A binder for this response regulator, a two-component signalling protein from Phenylobacterium, had to fit a site made of both helices and loops, where nonpolar side chains lay among charged ones. Covering such a surface displaces water, which is favorable around hydrocarbon but costly around any polar group left without a partner.

The target sequence was: MVPLSRELVVLVIDDNVGMRSIMTAVLRALGFSEIRLADDAIEAQKIIPHVKPDLIITDLKMPILDGVTFVRNLRADESNPFSEVPIIVATGHTEEKHVKACIAAGVDQFLAKPITGRALAERITRALSPDRQFVRVGDYNGPHRPMGRNYPSADVE

The starting binder was a nanobody: QVQLQESGGGLVQAGGSLRLSCAASGSIDLIILMGWYRQAPGKEREFVAGIRLGVITKYADSVKGRFTISRDNAKNTVYLQMNSLKPEDTAVYYCAVNVFNGEVVSPIDEGSYNYWGQGTQVTVSS

The predicted pose of the binder on its target:
């Protein structure tokens, strides 16, 4: 496999200034140098074609357009060359209903706040795994989730 | 503490192949970077290849397409497969790692690697 020769671009979407600063610091400690920021999903949608992200880390609860809707819209837009980019949701809202909604929208990984370097590293490693396969089956657009994993698959039944 | 043990160096004819290994042992929490540097006689030590988070690879221009870095996560071992070797690849090859400590990491900056191996000699003859 030919390895990536350029710096990976990480887009961080969070309406909290302090959280964007914390995420930037932790990402730099994990060796990421190309970090781009958006303070809401509307701004993120506008800048994605220009920043060309390799990874998106987004908050769940945001004003105007929440993280679930943002991800679903991105995943559904097949003409968007970034529609399949790995996505991590970083949230303090870890109730099962929120997790299920994110899975259905096509989120790759979840990260509970408060974040740690270890937890972020683990989620990025899984999101960027060469074993990741993107699928479009029925209304589901997102990473393939084999049966028996932590997240239910998008089966008909 | 972390100890690094390199192996796989030696003498090889030009055009040949070698595979270097580096095993990390000790009190290992989270390895951010594993990489290879080399130093030829009379030259400064230079970056060869690195792997971040076990999945993100970077190569020096002089070795792209000929060298492949990989990591065995179960063994905390990094490998450097060196194909199509040239006499200018002759050097002492050093394994280096960054174990997470919260400070800013730059993959090509020697200062970001906090543990280094003792080096293994690779000699490529004409």
């Amino acid at each position: 496999m030919v390895p990536l020769s350029r710096e990976l671009v990480v887009l961080v979407i969070d309406d909290n200034v302090g959280m964007r600063s914390i995420m930037t610091a932790v990402l730099r400690a994990l060796g990421f140098s190309e970090i781009r920021l958006a303070d809401d999903a509307i701004e993120a949608q506008k800048i994605i074609p220009h920043v060309k992200p390799d990874l998106i880390i987004t908050d769940l609860k945001m004003p105007i357009l929440d993280g679930v809707t943002f991800v679903r819209n991105l995943r559904a837009d097949e003409s968007n060359p970034f529609s399949e980019v790995p996505i991590i949701v970083a949230t303090g809202h870890t109730e099962e209903k929120h997790v299920k909604a994110c899975i259905a929208a096509g989120v790759d990984q979840f990260l509970a706040k408060p974040i740690t370097g270890r937890a972020l590293a683990e989620r990025i490693t899984r999101a960027l795994s060469p074993d990741r396969q993107f699928v479009r089956v029925g209304d589901y657009n997102g990473p393939h989730r084999p049966m028996g994993r932590n997240y239910p698959s998008a089966d008909v039944e | 503490q972390v100890q690094l043990q390199e192996s796989g160096g030696g003498l090889v004819q030009a055009g040949g192949s070698l595979r270097l290994s580096c095993a990390a042992s000790g009190s290992i929490d989270l390895i951010i970077l594993m990489g290879w540097y080399r130093q030829a006689p009379g030259k400064e030590r230079e970056f060869v290849a690195g792997i971040r988070l076990g999945v993100i690879t970077k190569y020096a221009d002089s070795v792209k397409g000929r060298f492949t870095i990989s990591r065995d996560n179960a063994k905390n071992t990094v490998y450097l497969q060196m194909n199509s070797l040239k006499p200018e690849d002759t050097a002492v090859y050093y394994c280096a790692v960054n174990v997470f400590n919260g400070e800013v990491v730059s993959p090509i900056d020697e200062g970001s690697y906090n543990y280094w191996g003792q080096g293994t000699q690779v000699t490529v003859s004409s």

All structures and effects on binding described here came from a structure prediction model, and none from experiment. Residues were numbered consecutively along each chain, without an antibody numbering scheme. Each variant was compared with the parent sequence, meaning the best design up to that point. The model could not place the starting nanobody on the target with confidence.

E103->R, in the binding loop CDR3, made the nanobody more likely to bind, by the model. A defined complex emerged, although the arginine only grazed target R28 and A29. With so little contact, the benefit may have been electrostatic, perhaps through the overall charge of a rather acidic loop. The substitution was carried forward.

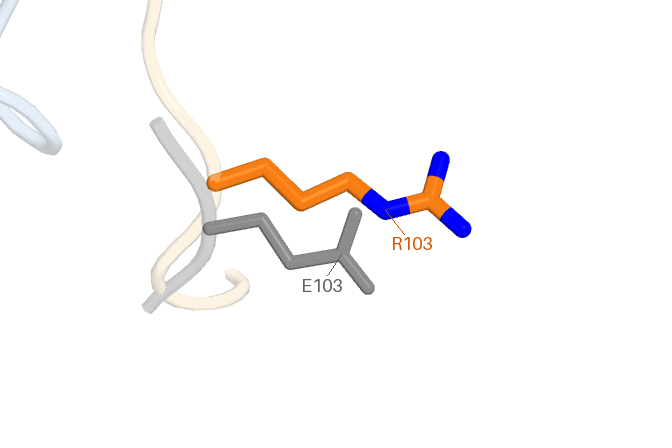
E103->R is shown with the old side chain in gray and the new in orange; target residues, blue in the close-ups, are too distant to appear here. Throughout, dashed lines are the polar contacts of just the one model drawn; the text goes by what most predictions agree on, which may be fewer bonds.

Y59->W, in CDR2, left the predicted likelihood of binding about the same. The tyrosine had no consistent partner, and the larger tryptophan merely brushed target P3. Binder K58 gained a salt bridge to target E7 without evident benefit, and Y59 was retained.

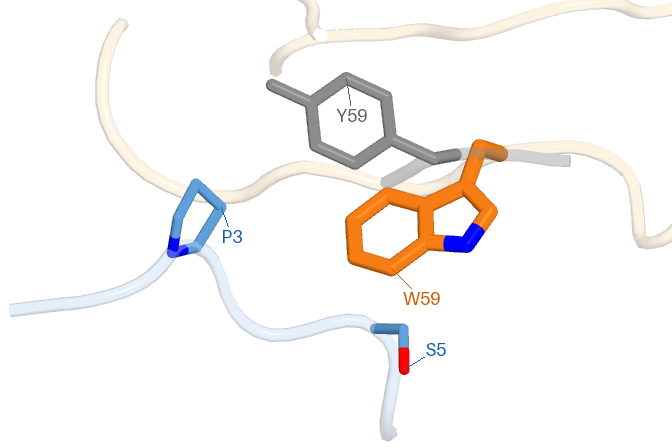
Y59->W is shown beside target P3 and S5.

With V105->E in CDR3, the model judged binding far less likely. The valine had rested against target A29 and G31 while its backbone hydrogen-bonded to that of target R28. The variant could not be placed reliably, plausibly because a carboxylate was costly to bury against these small, uncharged residues. Valine stayed.

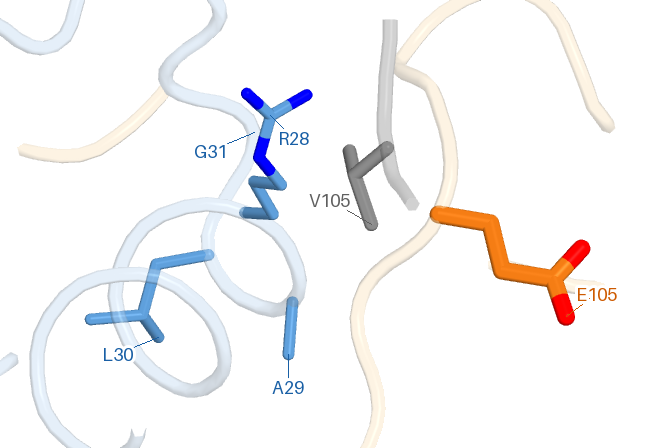
V105->E is shown with target R28, A29, L30 and G31.

The CDR1 substitution L30->D made binding far less likely in the model. Binder L30 had lain against target R118 and A121, and with aspartate no dependable complex formed. Although the nearby arginine offered an opposite charge, the position apparently needed the nonpolar surface of leucine, which was kept.

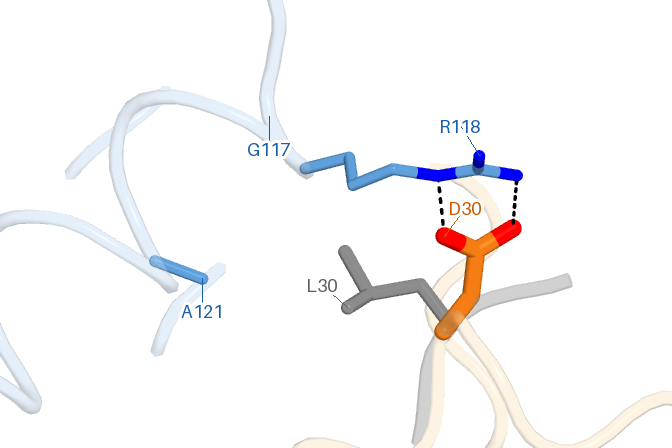
Binder L30->D appears with target G117, R118 and A121.

F100->I, in CDR3, gave a variant that was less likely to bind, by the model. The phenyl ring had covered target A29, L30 and G117, whereas isoleucine left the docking uncertain. Both residues are hydrophobic, so the reach or flatness of the ring probably mattered. The parent sequence was unchanged.

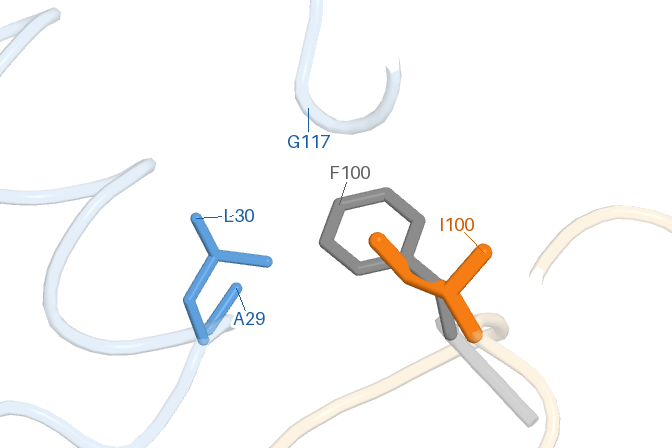
F100->I is drawn with target A29, L30 and G117.

After L53->D in CDR2, the predicted likelihood of binding fell sharply. The leucine had nestled against target F32, A121 and I124, with a hydrogen bond from its backbone to target T125. Aspartate left no convincing placement, as might be expected of a charge facing a nonpolar patch, and it was discarded.

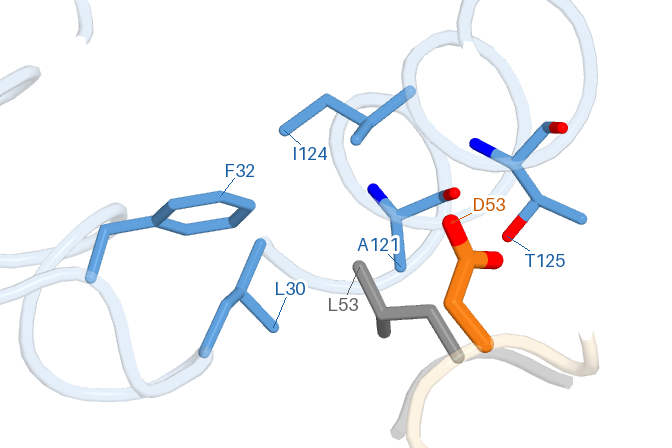
L53->D, with the variant overlaid on the earlier pose, is shown among target L30, F32, A121, I124 and T125.

L53->F, at the same position, made the nanobody far more likely to bind, by the model. Phenylalanine kept the contacts with target F32, A121 and I124 and also pressed against target L30 and T125, suggesting that it filled the patch more completely. Nearby, binder V55 and T57 gained main-chain hydrogen bonds to the backbone of target L4.

CDR1 adjusted as well: binder L30 exchanged target R118 for E122, binder D29 lost a backbone hydrogen bond to R118, and binder I32 drew away from target L30. A better seated CDR2 appeared to outweigh these losses. This variant became the parent sequence.

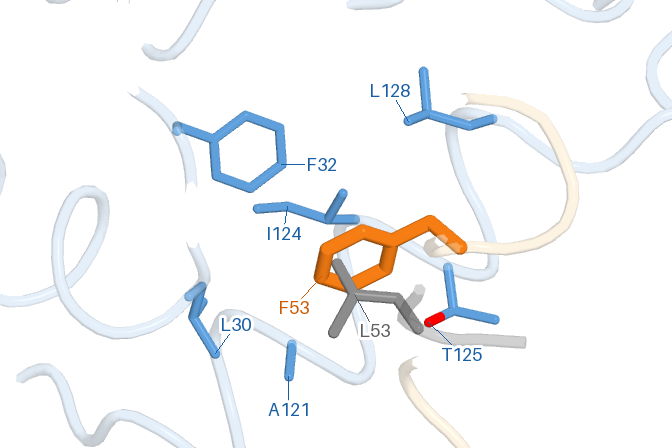
L53->F is shown among target L30, F32, A121, I124, T125 and L128.

The model found P107->R, in CDR3, far less likely to bind. Proline had made no lasting contact, while arginine reached target G31, and binder T57 and I108 gained hydrogen bonds to the backbones of target S5 and A29, respectively. Binder V105, however, lost the main-chain hydrogen bond it had by then with A29. Proline restricts backbone rotation and may have held the loop in a useful shape, which added contacts could not replace. It was retained.

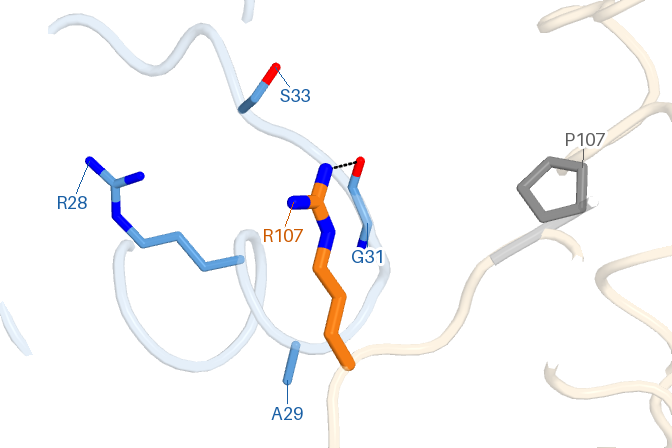
P107->R, with the old binder overlaid on the new pose, appears with target R28, A29, G31 and S33.

F100->D greatly lowered the modelled chance of binding. In the parent sequence, the ring lay across target L30, G117 and R118. Aspartate replaced this coverage with a salt bridge to R118, and binder N73 picked up a contact with target P130. An ion pair must pay for stripping water from both partners, so it was probably a poor exchange for the ring. The variant was dropped.

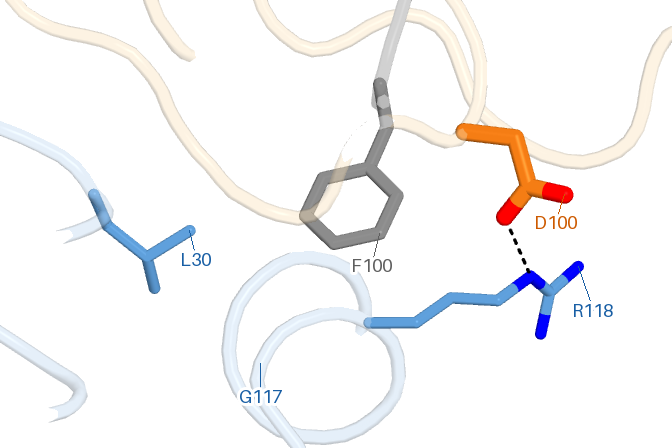
F100->D is shown with target L30, G117 and R118.

I56->N, in CDR2, was far less likely to bind, according to the model. Isoleucine had leaned on target L8 and F32, whereas asparagine hydrogen-bonded to the backbone of target L4, and the nanobody shifted. CDR1 found new contacts, but the losses included a salt bridge from binder D29 to target R118 and a hydrogen bond from binder R52 to the backbone of target G31. I56 seemed to be a nonpolar anchor for the whole arrangement, and it stayed.

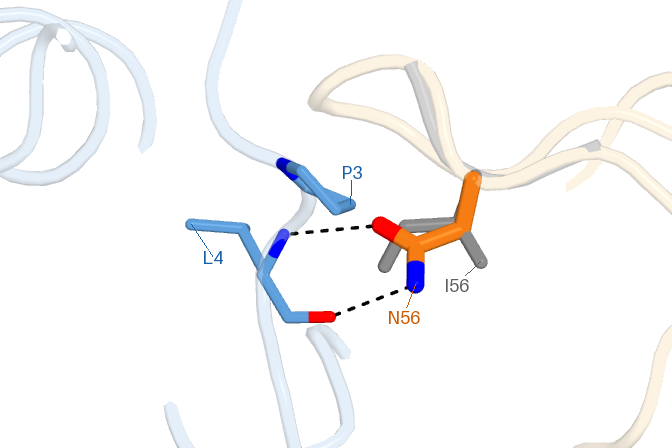
I56->N, with the old binder overlaid on the new pose, is drawn beside target P3 and L4.

With I32->T in CDR1, predicted binding became far less likely. Either side chain only skimmed target A121, so the direct contacts did not explain the result. Binder F100 gained contact with A121, while binder I56 lost target F32 and binder V105 lost its backbone bond to target A29. Isoleucine may have supported the neighboring loops, and it was kept.

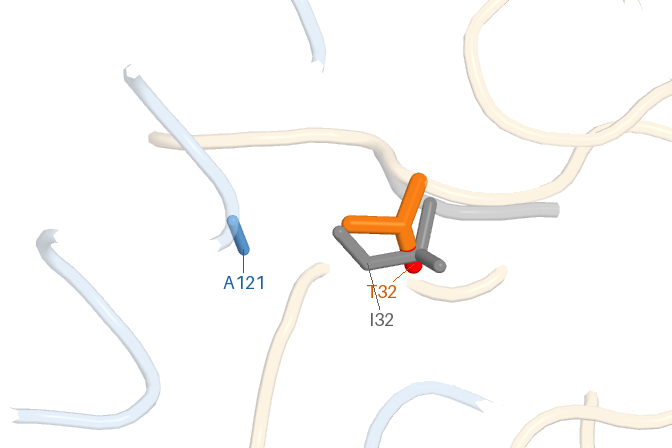
Binder I32->T is shown near target A121.

F100->W reduced the likelihood of binding in the model. Tryptophan met the same target residues as phenylalanine, namely L30, G117 and R118, leaving no obvious cause in the contacts. Together with the isoleucine and aspartate variants, this suggested a preference for the particular size and shape of a phenyl ring. F100 remained.

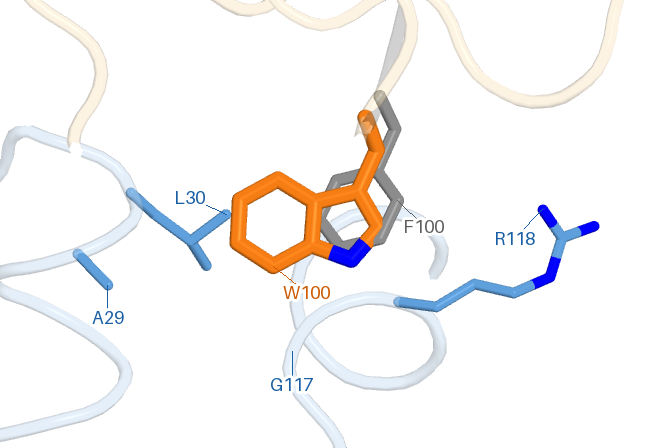
F100->W appears with target A29, L30, G117 and R118.

R52->L, in CDR2, yielded a variant more likely to bind, by the model. Leucine gave up the arginine's hydrogen bond to the backbone of target G31 but stayed against that residue, and binder K58 formed a salt bridge with target E7. The same bridge had accompanied Y59->W without benefit, so it was probably not the whole explanation. Removing a charge from the contact may have helped. L52 entered the parent sequence.

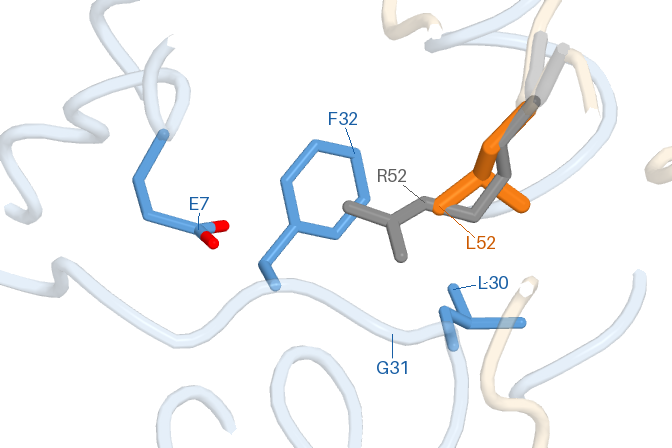
R52->L is shown with target E7, L30, G31 and F32.

The CDR2 pair F53->H + I56->M raised the predicted likelihood of binding. Histidine kept a ring against target L30 and F32 and added a hydrogen bond to the backbone of that leucine, while giving up target A121, I124 and T125. Methionine preserved the contacts with target L8 and F32 and extended to E7, and binder I51 met target P3. Neither substitution was tested alone, so the gain could be assigned only to the pair. Both were carried forward.

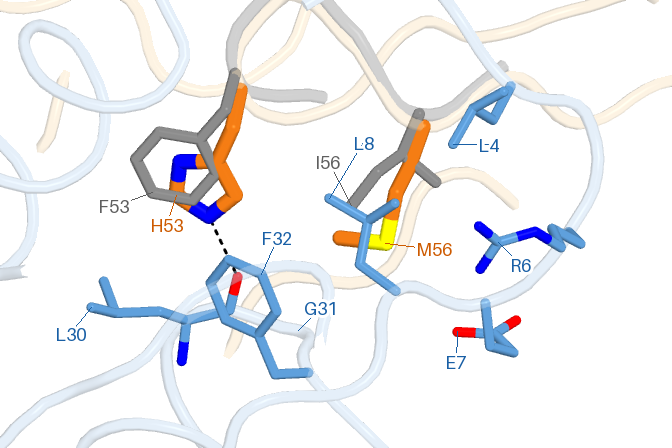
F53->H + I56->M is shown with target residues including E7, L8, L30 and F32.

R103->K made no appreciable difference to the modelled chance of binding. Lysine, like arginine, lay at the edge of contact with target A29. Their equivalence fitted the idea that positive charge mattered more here than exact shape. Arginine was left in place.

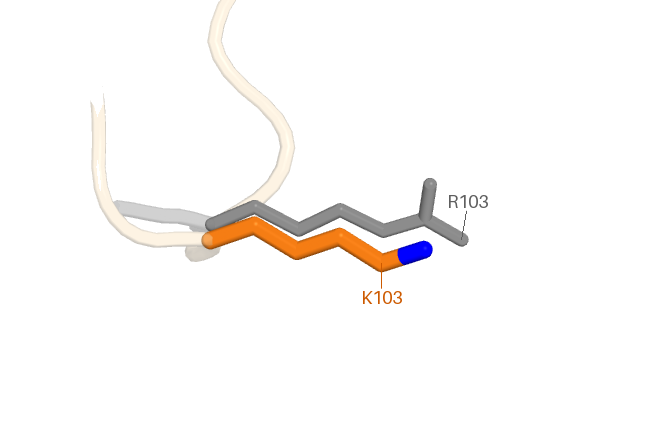
R103->K is shown with no target residue near enough to draw.

Binder L30->D + F100->S, spanning CDR1 and CDR3, was far less likely to bind, by the model. The leucine had touched target A121 and E122, and the phenylalanine target L30, G117 and R118. Without them the model settled on no clear complex. Loss of nonpolar surface was a likely cause, but L30->D had been damaging alone, so the serine's share was unknown. Neither was adopted.

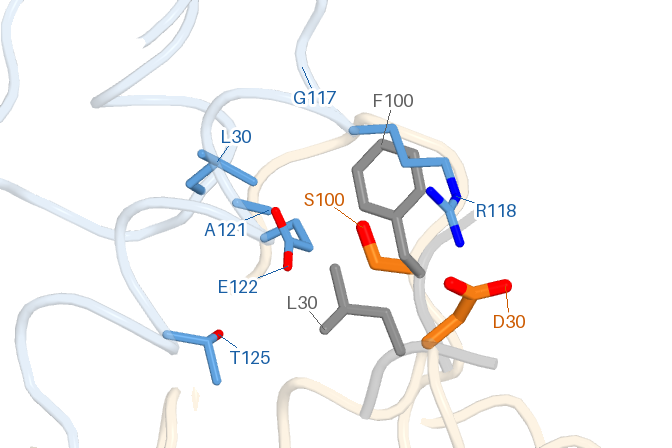
Binder L30->D + F100->S, overlaid on the earlier pose, appears with target L30, G117, R118, A121, E122 and T125.

T57->V, in CDR2, was predicted to be about as likely to bind as the parent sequence. Valine lacked the hydroxyl that had bonded to the backbones of target L4 and S5, but it rested against S5 and preserved the main-chain hydrogen bond with L4. The backbone pairing was perhaps the more important interaction. Threonine was retained.

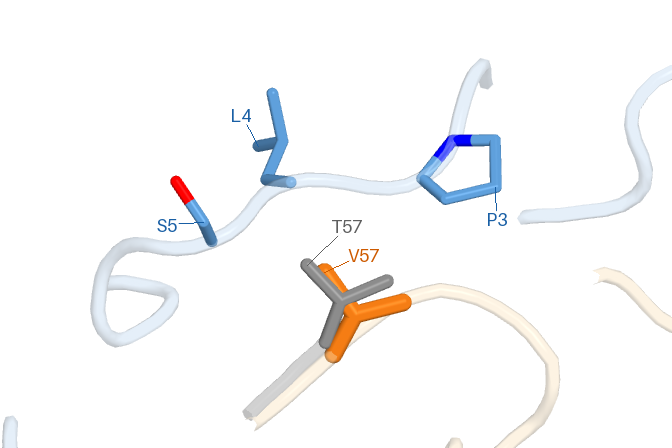
T57->V is drawn beside target P3, L4 and S5.

With R103->H, the nanobody was less likely to bind, by the model. Both residues made only glancing contact with target A29, which did not account for the difference. Histidine is mostly uncharged at neutral pH, so a preference for positive charge would fit all four residues seen at this position. R103 stayed.

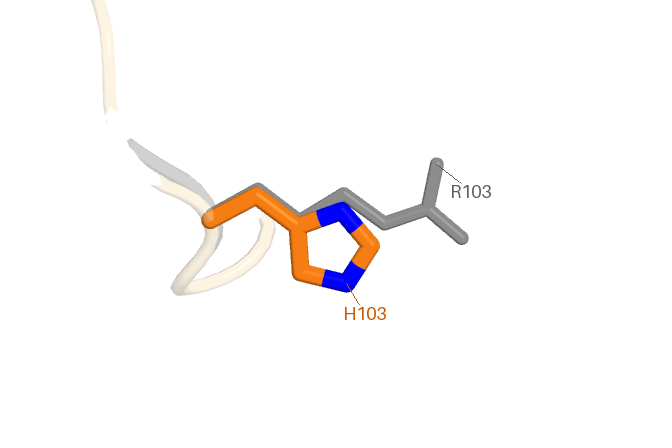
R103->H is shown without target residues, none being close enough to draw.

The best design overall carried R52->L + L53->H + I56->M + E103->R. By the model, it was far more likely to bind than the starting nanobody, and its interface was predicted with confidence.

Its sequence was: QVQLQESGGGLVQAGGSLRLSCAASGSIDLIILMGWYRQAPGKEREFVAGILHGVMTKYADSVKGRFTISRDNAKNTVYLQMNSLKPEDTAVYYCAVNVFNGRVVSPIDEGSYNYWGQGTQVTVSS

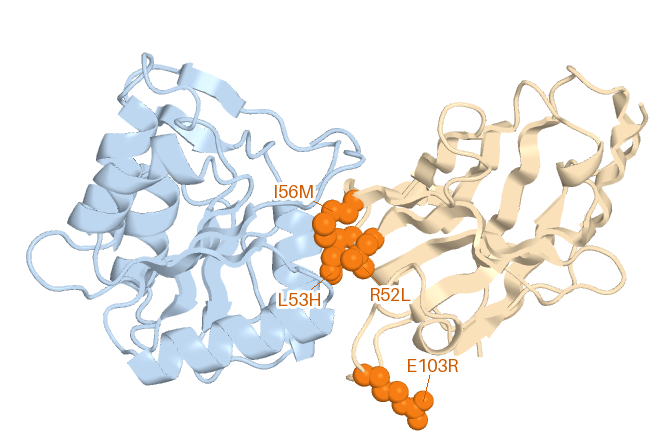
The whole final complex is shown with the target in pale blue, the binder in pale orange and the side chains that differ from the start as orange spheres.

Against this target, the predictions favored a largely nonpolar interface secured by backbone hydrogen bonds, with CDR2 carrying much of it. They preferred a ring at binder position 53 against target L30 and F32, either phenylalanine or, together with M56, histidine. They also favored a hydrophobic side chain at position 56 against target L8 and F32, and leucine over arginine at 52. Binder V55 and T57 paired with the backbone of target L4, and position 57 accepted valine as well.

In the other loops, the predictions favored leucine at binder position 30, phenylalanine at 100, valine at 105 and a positive charge at 103, along with I32 and P107 despite their scant direct contact. Salt bridges from binder D29 to target R118 and from binder K58 to target E7 accompanied this core, though neither binder residue was varied. The substitutions to avoid, by the model, were those that put acidic or small polar side chains at the nonpolar contacts, even where they offered a new salt bridge or hydrogen bond.